Scientist: The target is a Rap1a immunity protein domain-containing protein from Sphingopyxis: MMLGVLRSTMRMAAILVLAGSPVLASAADKAAGWRNWADRGERIVAAIGAVNPGQLDGACDGVTGTVIGQGFQFPYWGQQLIGVCRVYRSLFSHLKDNSTTRSAKKSECKELKQVRGNLAKATDVAEEPRALPVAQELVVLIEAMQDVYCT

The starting minibinder is: MAISLLASAELKRVYKSKDGNTVYEFKDKKGDFYYLELNSKNEVVKYVRLDPERKVAFSIEFPEQ

Computed backbone of the complex, before any changes:
């Protein structure tokens, strides 16, 4: 049996203040949110490694859904996944359609450099054991992409 | 877009795993090896990178849903 099943029965009036006690729900939501960010990062690594636009879209939609669903549990390294998704969706789309322009490539390569640097210096990866390997592997894959695409 | 890593790495082998999934083996110019295992829906279920000495540098596996 386990955790993760939050069964809150909400009552309106007075219970709005007590529903999902902010302190207890916040701690559980943070822990679940950080594990979910690690799960999303692992799927993004695999999709990028496979150069698979469809699987990247699926993983990145999960990142967007996590943000909307939880609101504010953004680890700094997790914020970089949003940027990774934005730049890789863009460049995979252009490569798929053979529609890369000089301007788009310049913008993509600038963002690749930025997210790589931010991932490399993210200190909050230490708060989740699965985050550090994911961040490091993203740096490896981004550097490989820069070497092929940005030079 | 290339649907493979051919632009960034050389495809070395394609074979079937014991589970019937397709495994792609790539080698890049730095000598790293990449193994990508795809299920019948072409979803990556396993990603492995070995360094040039064939030591596992990163590995992740996804349970089927």
């Amino acid at each position: 049996m386990m955790l993760g099943v939050l069964r809150s029965t909400m009552r309106m009036a007075a219970i709005l203040v007590l529903a999902g006690s902010p302190v207890l729900a916040s701690a559980a939501d943070k822990a679940a949110g950080w594990r979910n960010w690690a799960d999303r990062g692992e799927r993004i690594v695999a999709a990028i490694g496979a150069v698979n636009p469809g699987q990247l879209d699926g993983a990145c939609d999960g990142v967007t859904g996590t943000v909307i669903g939880q609101g504010f549990q953004f680890p700094y390294w997790g914020q970089q996944l949003i940027g990774v998704c934005r730049v890789y969706r863009s460049l995979f789309s252009h490569l798929k359609d053979n529609s890369t322009t000089r301007s788009a490539k310049k913008s993509e390569c600038k963002e690749l450099k930025q997210v790589r640097g931010n991932l490399a210096k993210a200190t909050d990866v230490a708060e989740e054991p699965r985050a550090l390997p994911v961040a490091q592997e993203l740096v490896v894959l981004i550097e490989a992409m820069q070497d092929v695409y940005c030079t | 877009m290339a649907i493979s890593l051919l632009a960034s790495a050389e495809l070395k082998r394609v074979y079937k795993s014991k589970d019937g999934n397709t495994v792609y083996e790539f080698k890049d110019k730095k000598g790293d090896f990449y193994y990508l295992e795809l299920n019948s829906k072409n979803e990556v279920v396993k990603y492995v990178r070995l360094d040039p000495e064939r030591k596992v540098a990163f590995s992740i596996e996804f349970p089927e849903q």

Colleague: Every structure and binding outcome here is a prediction, with no measurement behind it.

Scientist: The first variant swaps binder A to I at position 2 and L to K at position 5, in the helix. A2 has no steady partner, while L5 rests against target G49 and V51. What does that do to affinity?

Colleague: It sharply reduces predicted affinity, leaving no reliable bound arrangement. In this design, a charged lysine may sit poorly against that nonpolar patch, though the two swaps can't be separated.

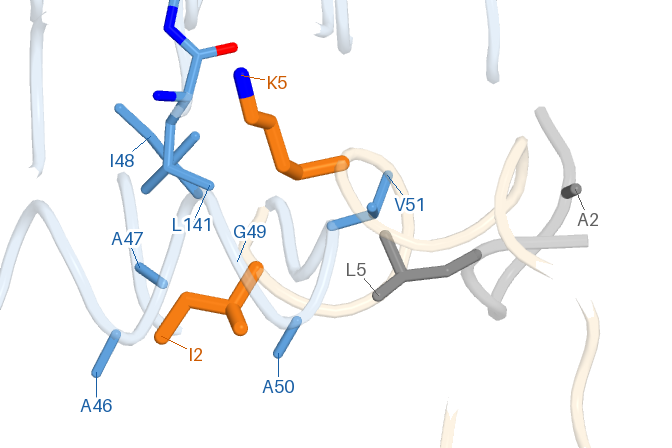
L to K at 5 and A to I at 2 are overlaid on the starting pose near target G49 and V51, with old side chains gray, new ones orange and target residues blue. These views use one predicted model apiece and draw its polar contacts as dashes; the discussion ignores those that don't recur across predictions.

Scientist: Next come I to F at position 3 and F to Y at position 62. I3 grazes target A50, and F62 lies against target E42, R43 and A46. Would you keep this variant or drop it?

Colleague: Drop it; predicted binding suffers. Y62 keeps those neighbours and hydrogen bonds to the backbone of target E42 and R43, but F3 finds no steady contact, and binder L36 loses target A50. The new bonds may not repay the lost packing and the cost of taking a hydroxyl out of water.

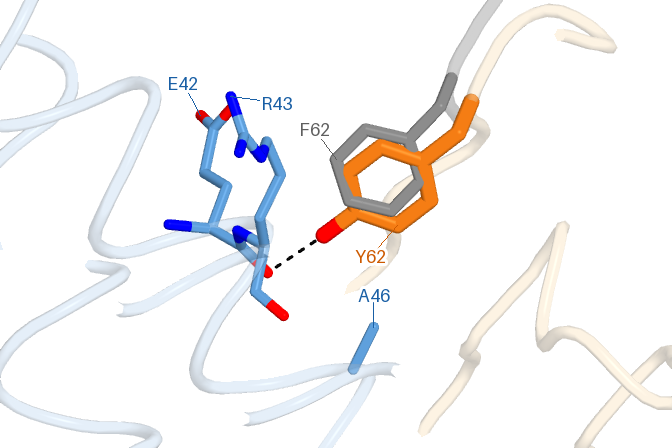
F to Y at 62 is shown beside target E42, R43 and A46.

Scientist: Take M to Q at position 1, S to L at 4, V to I at 45 and F to L at 58. M1 and S4 brush target L95 and V51 respectively, binder V45 has no steady partner, and F58 sits against target V45, P133 and E137. Would I regret ordering it?

Colleague: Probably; modelled binding gets far worse, with no dependable pose. Leucine may cover that patch less well than a flat aromatic ring, though the other swaps could contribute.

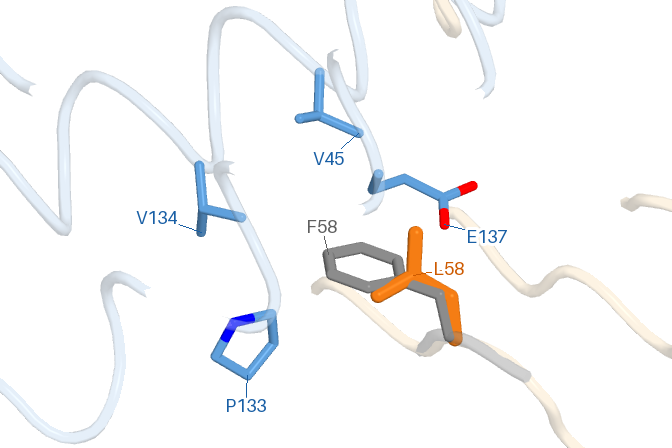
F to L at 58 is overlaid on the starting pose near target V45, P133 and E137.

Scientist: How does affinity respond to A to L at position 7 and E to Y at 43? A7 only just reaches target V148, as E43 does target Q55.

Colleague: It falls steeply in the prediction, and no convincing complex forms. Such faint original contacts don't explain the loss.

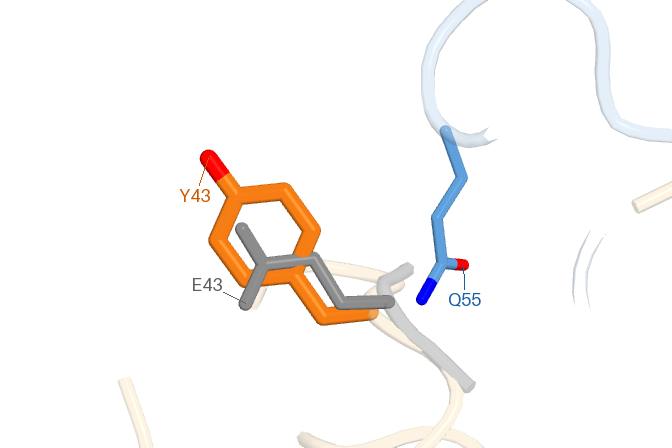
E to Y at 43 is overlaid on the starting pose beside target Q55.

Scientist: Now N to L at position 42 and F to W at 62. Binder N42, in a loop, makes a backbone hydrogen bond with target N52, and F62 covers target E42, R43 and A46. Keep or drop?

Colleague: Drop it; computed binding is far weaker and the binder's placement is uncertain. Asparagine adopts turn shapes that leucine resists, so the loop may distort, or tryptophan may be too bulky for its site.

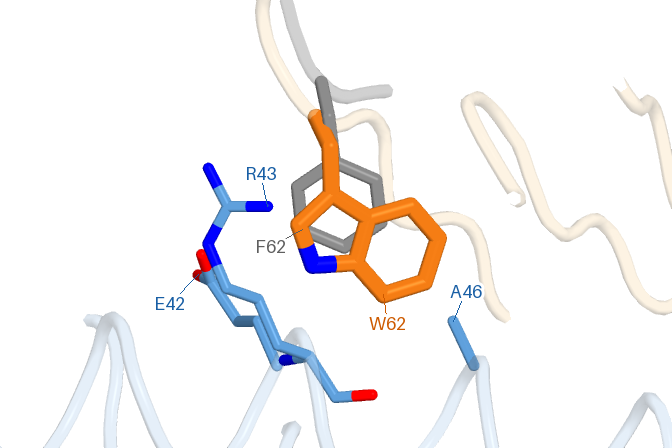
F to W at 62 is overlaid on the starting pose near target E42, R43 and A46.

Scientist: Would I regret V to I at position 44 with F to R at 58? V44 nestles against target A46 and A50 and has a backbone hydrogen bond with target Q55. F58 meets target V45, P133 and E137.

Colleague: Probably; expected binding is much worse, without a credible pose. Arginine could in principle pair with target E137, but likely suits the valine and proline there poorly. Isoleucine might also crowd the target's alanines.

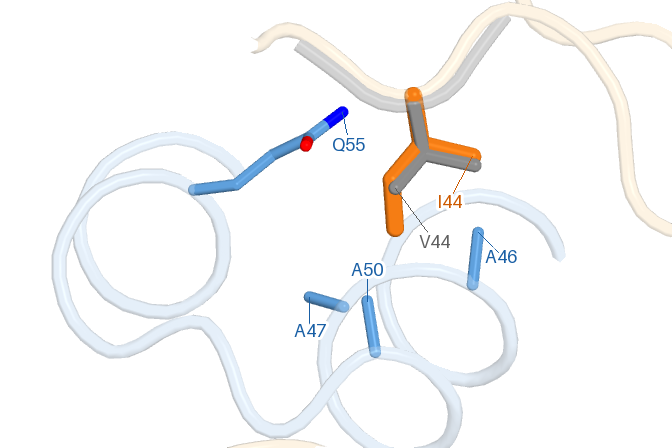
V to I at 44 is overlaid on the starting pose near target A46, A50 and Q55.

Scientist: Consider L to F at position 6, S to E at 8, V to L at 44 and F to L at 58. L6 has no steady contact, and S8 skims target V148. V44 touches target A46, A50 and Q55, and F58 target V45, P133 and E137. What happens to affinity?

Colleague: It is predicted to drop greatly, and no clear binding mode emerges. Two packing residues change shape together, so a poorer fit at either is plausible.

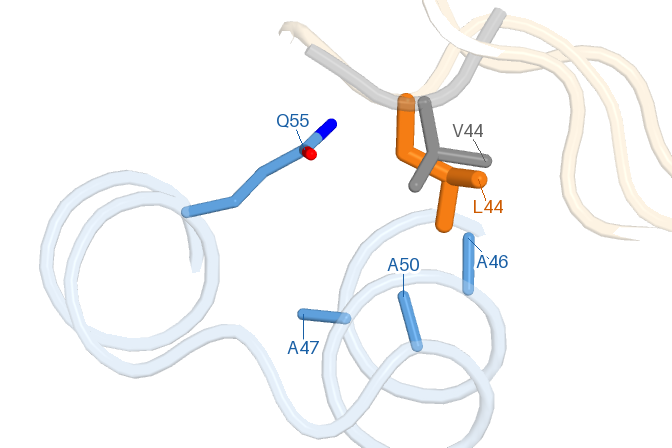
V to L at 44 is overlaid on the starting pose near target A46, A50 and Q55.

Scientist: Would you keep K to I at position 30, L to R at 36, N to L at 42 and R to E at 49? K30 grazes target D147, L36 lies on target G49 and A50, and N42 bonds to target N52. R49 touches target V140 and forms a salt bridge with target E137.

Colleague: No; predicted binding suffers badly, with no trustworthy placement. Glutamate at 49 would likely repel target E137, and arginine at 36 brings charge to a nonpolar surface. Either could matter.

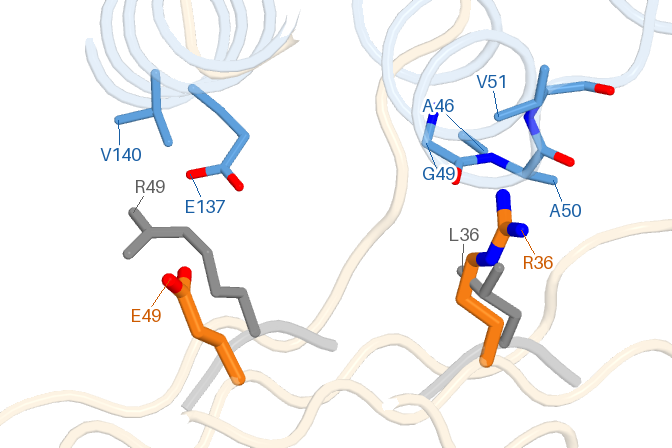
L to R at 36 and R to E at 49 are overlaid on the starting pose near target G49, A50, E137 and V140.

Scientist: Is I to S at position 3 with V to T at 44 an order I'd regret? I3 brushes target A50, while V44 contacts target A46, A50 and Q55.

Colleague: Probably; computed binding gets far worse, and the pose is unresolved. Threonine is about valine's size but trades a methyl for a hydroxyl. Both swaps add polarity near the target's alanines, which may weaken hydrophobic packing.

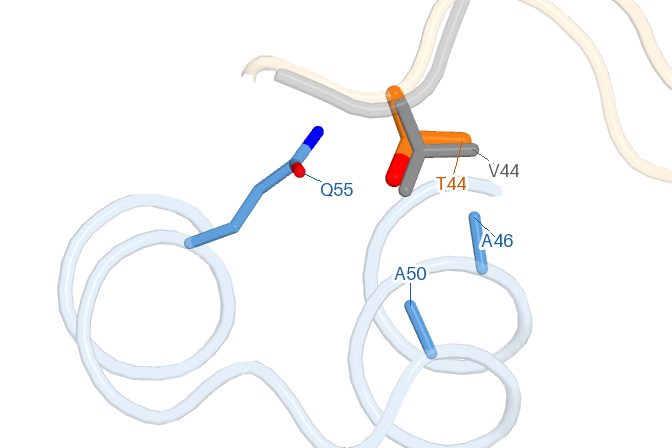
V to T at 44 is overlaid on the starting pose near target A46, A50 and Q55.

Scientist: What do M to Q at position 1, K to E at 16, F to L at 58 and Q to E at 65 do to affinity? M1 skims target L95, F58 covers target V45, P133 and E137, and the others lack steady partners.

Colleague: They greatly reduce modelled affinity, leaving no reliable complex. Losing the ring is again a suspect, and added negative charge may not suit a site containing target E42 and E137.

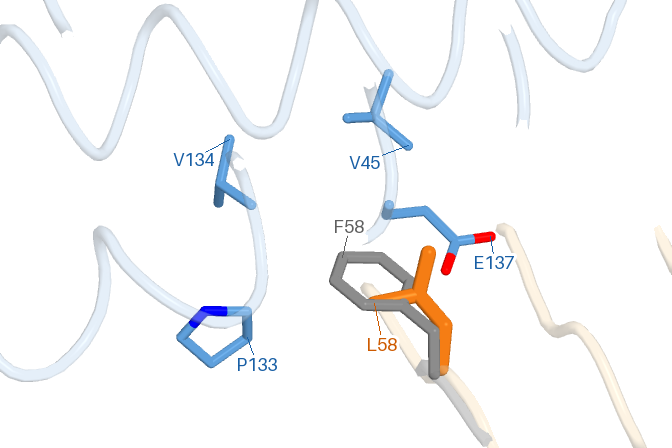
F to L at 58 is overlaid on the starting pose near target V45, P133 and E137.

Scientist: Next are Y to H at position 47 and F to I at 58. Y47 lies against target V45 and A46 and hydrogen bonds to target E137. F58 shares target V45 and E137 and reaches P133. Keep or drop?

Colleague: Drop it; expected binding is far poorer, with no settled pose. Shrinking both side chains may uncover target V45, and histidine may be too short to preserve the hydrogen bond.

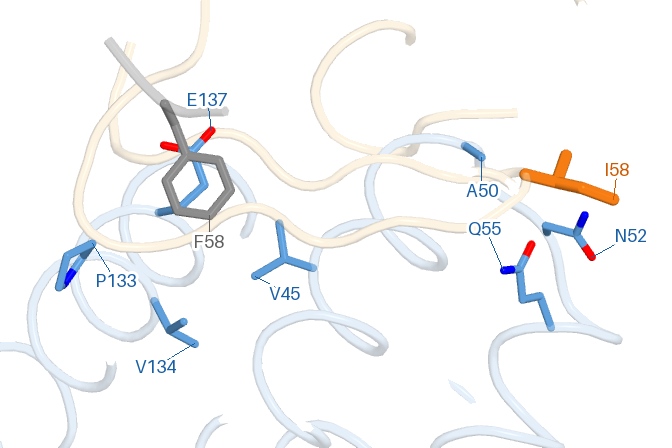
F to I at 58 is overlaid on the starting pose near target V45, P133 and E137.

Scientist: Would I regret E to R at position 43 with F to Y at 62? Binder E43 lightly touches target Q55, and F62 rests on target E42, R43 and A46.

Colleague: Probably; predicted binding is much worse, and no placement is convincing. Both variants with Y62 lose ground, hinting that the hydroxyl is unwelcome, but neither isolates it.

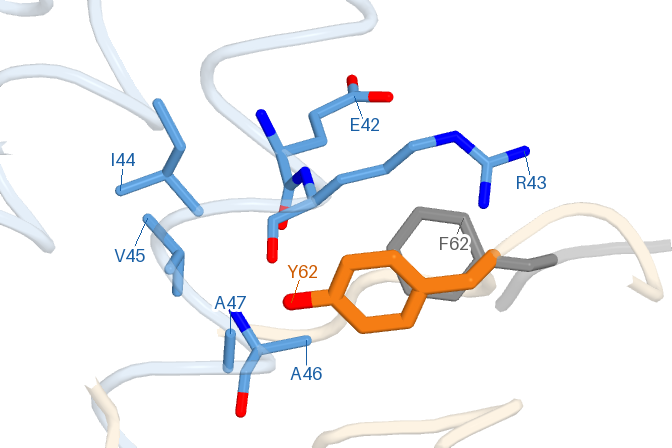
F to Y at 62 is overlaid on the starting pose near target E42, R43 and A46.

Scientist: And affinity with E to F at position 43 and R to F at 49? E43 grazes target Q55, while R49 pairs with target E137 and leans on V140.

Colleague: Computed affinity falls a long way, with no dependable arrangement. Phenylalanine can't form the salt bridge, a plausible cause, although the swap at 43 may also hurt.

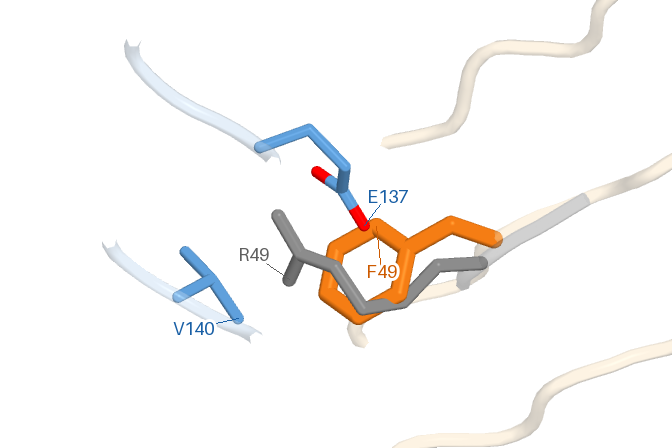
R to F at 49 is overlaid on the starting pose near target E137 and V140.

Scientist: Would you keep A to L at position 7 with L to F at 38? A7 skims target V148, and L38, on a strand, has no steady contact.

Colleague: Keep it; predicted binding improves greatly, so it replaces the start as the best design so far. F38 settles on target A50, which binder L36 releases, and L7 lightly touches target G49, L141 and A144. Binder I3 now packs against target A50, L6 against target M145, and E43 against target Q55. The larger side chains may fill space and seat the helix better. L7 also appears in a much poorer variant, so it is no guarantee, and neither swap earns sole credit.

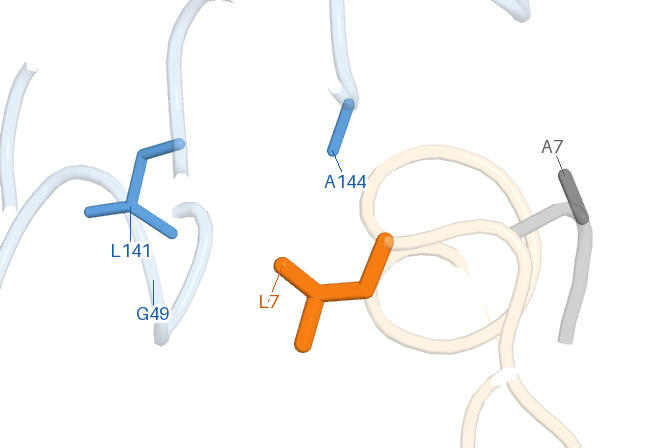
A to L at 7 is shown near target G49, L141 and A144, with the old binder overlaid on the new pose.

Scientist: On that design, take A to I at position 2, L to K at 5, S to G at 8 and A to V at 57. Here A2 rests on target V51, L5 and S8 merely brush target V148, and A57 has no steady partner. Would I regret it?

Colleague: No, modelled binding improves, and all four swaps join the best design so far. I2 stays on target V51, K5 and G8 graze target V148, V57 makes no steady contact, and binder Y47 gains target L141. Isoleucine may cover V51 more fully. The swaps at 2 and 5 fare badly on the starting design, but position 5 no longer presses on the nonpolar patch, which may be why lysine is tolerated.

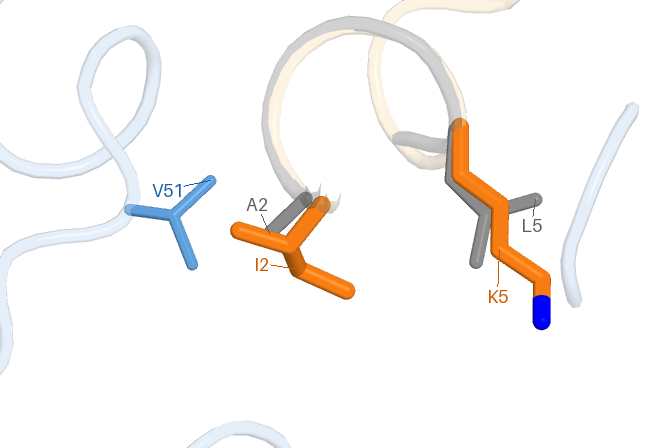
A to I at 2 and L to K at 5 are shown with target V51.

Scientist: From there, what do L to I at position 6, R to K at 49, F to N at 58 and F to R at 62 do to affinity? L6 contacts target V51, L95 and M145, and R49 target E137 and V140. F58 covers target V45, P133 and E137, and F62 target E42, R43 and A46.

Colleague: They sharply reduce predicted affinity, and the binder sits differently. I6 meets target L95, M145 and V148. K49 grazes target D147, N58 hydrogen bonds to it, and R62 touches target L141 and takes over the salt bridge with target E137. Losing both rings probably unseats the strand, and the new polar contacts don't appear to compensate.

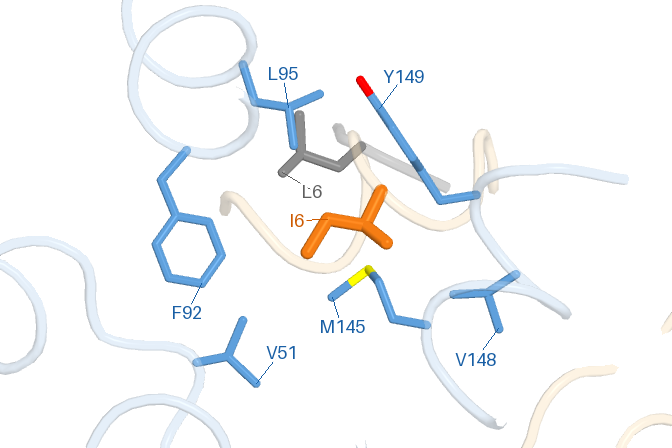
L to I at 6 is shown near target V51, L95, M145 and V148, with the old binder overlaid on the new pose.

Scientist: Which design is best overall?

Colleague: The one carrying I2, K5, L7, G8, F38 and V57, predicted to bind far better than the start through a well-defined interface: MIISKLLGAELKRVYKSKDGNTVYEFKDKKGDFYYLEFNSKNEVVKYVRLDPERKVVFSIEFPEQ

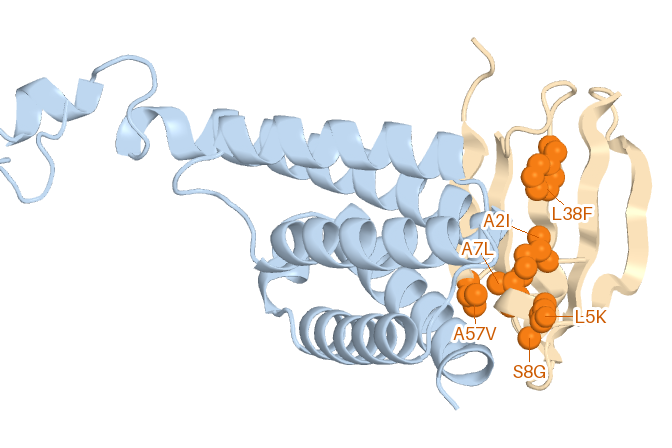
The final complex is shown with the target pale blue, the binder pale orange and side chains that differ from the start as orange spheres.

Scientist: What does this target want from a binder?

Colleague: The predictions favor nonpolar cover for target A46, A50 and V51, supplied by binder I2, I3, L6, F38 and a compact V44, with L6 also reaching target L95 and M145. They favor aromatic rings along the strands: Y47 and F58 over target V45, and F62 against target E42, R43 and A46, with I60 alongside. Target E137 takes a hydrogen bond from Y47 and a salt bridge from R49, while the binder loop at 42 to 44 makes backbone hydrogen bonds with target N52 and Q55.

They disfavor replacing those rings, removing the positive charge at 49, or altering that loop. Since every variant combines swaps, these preferences are inferences, and a swap that accompanies a loss in one design can be tolerated once the packing around it changes.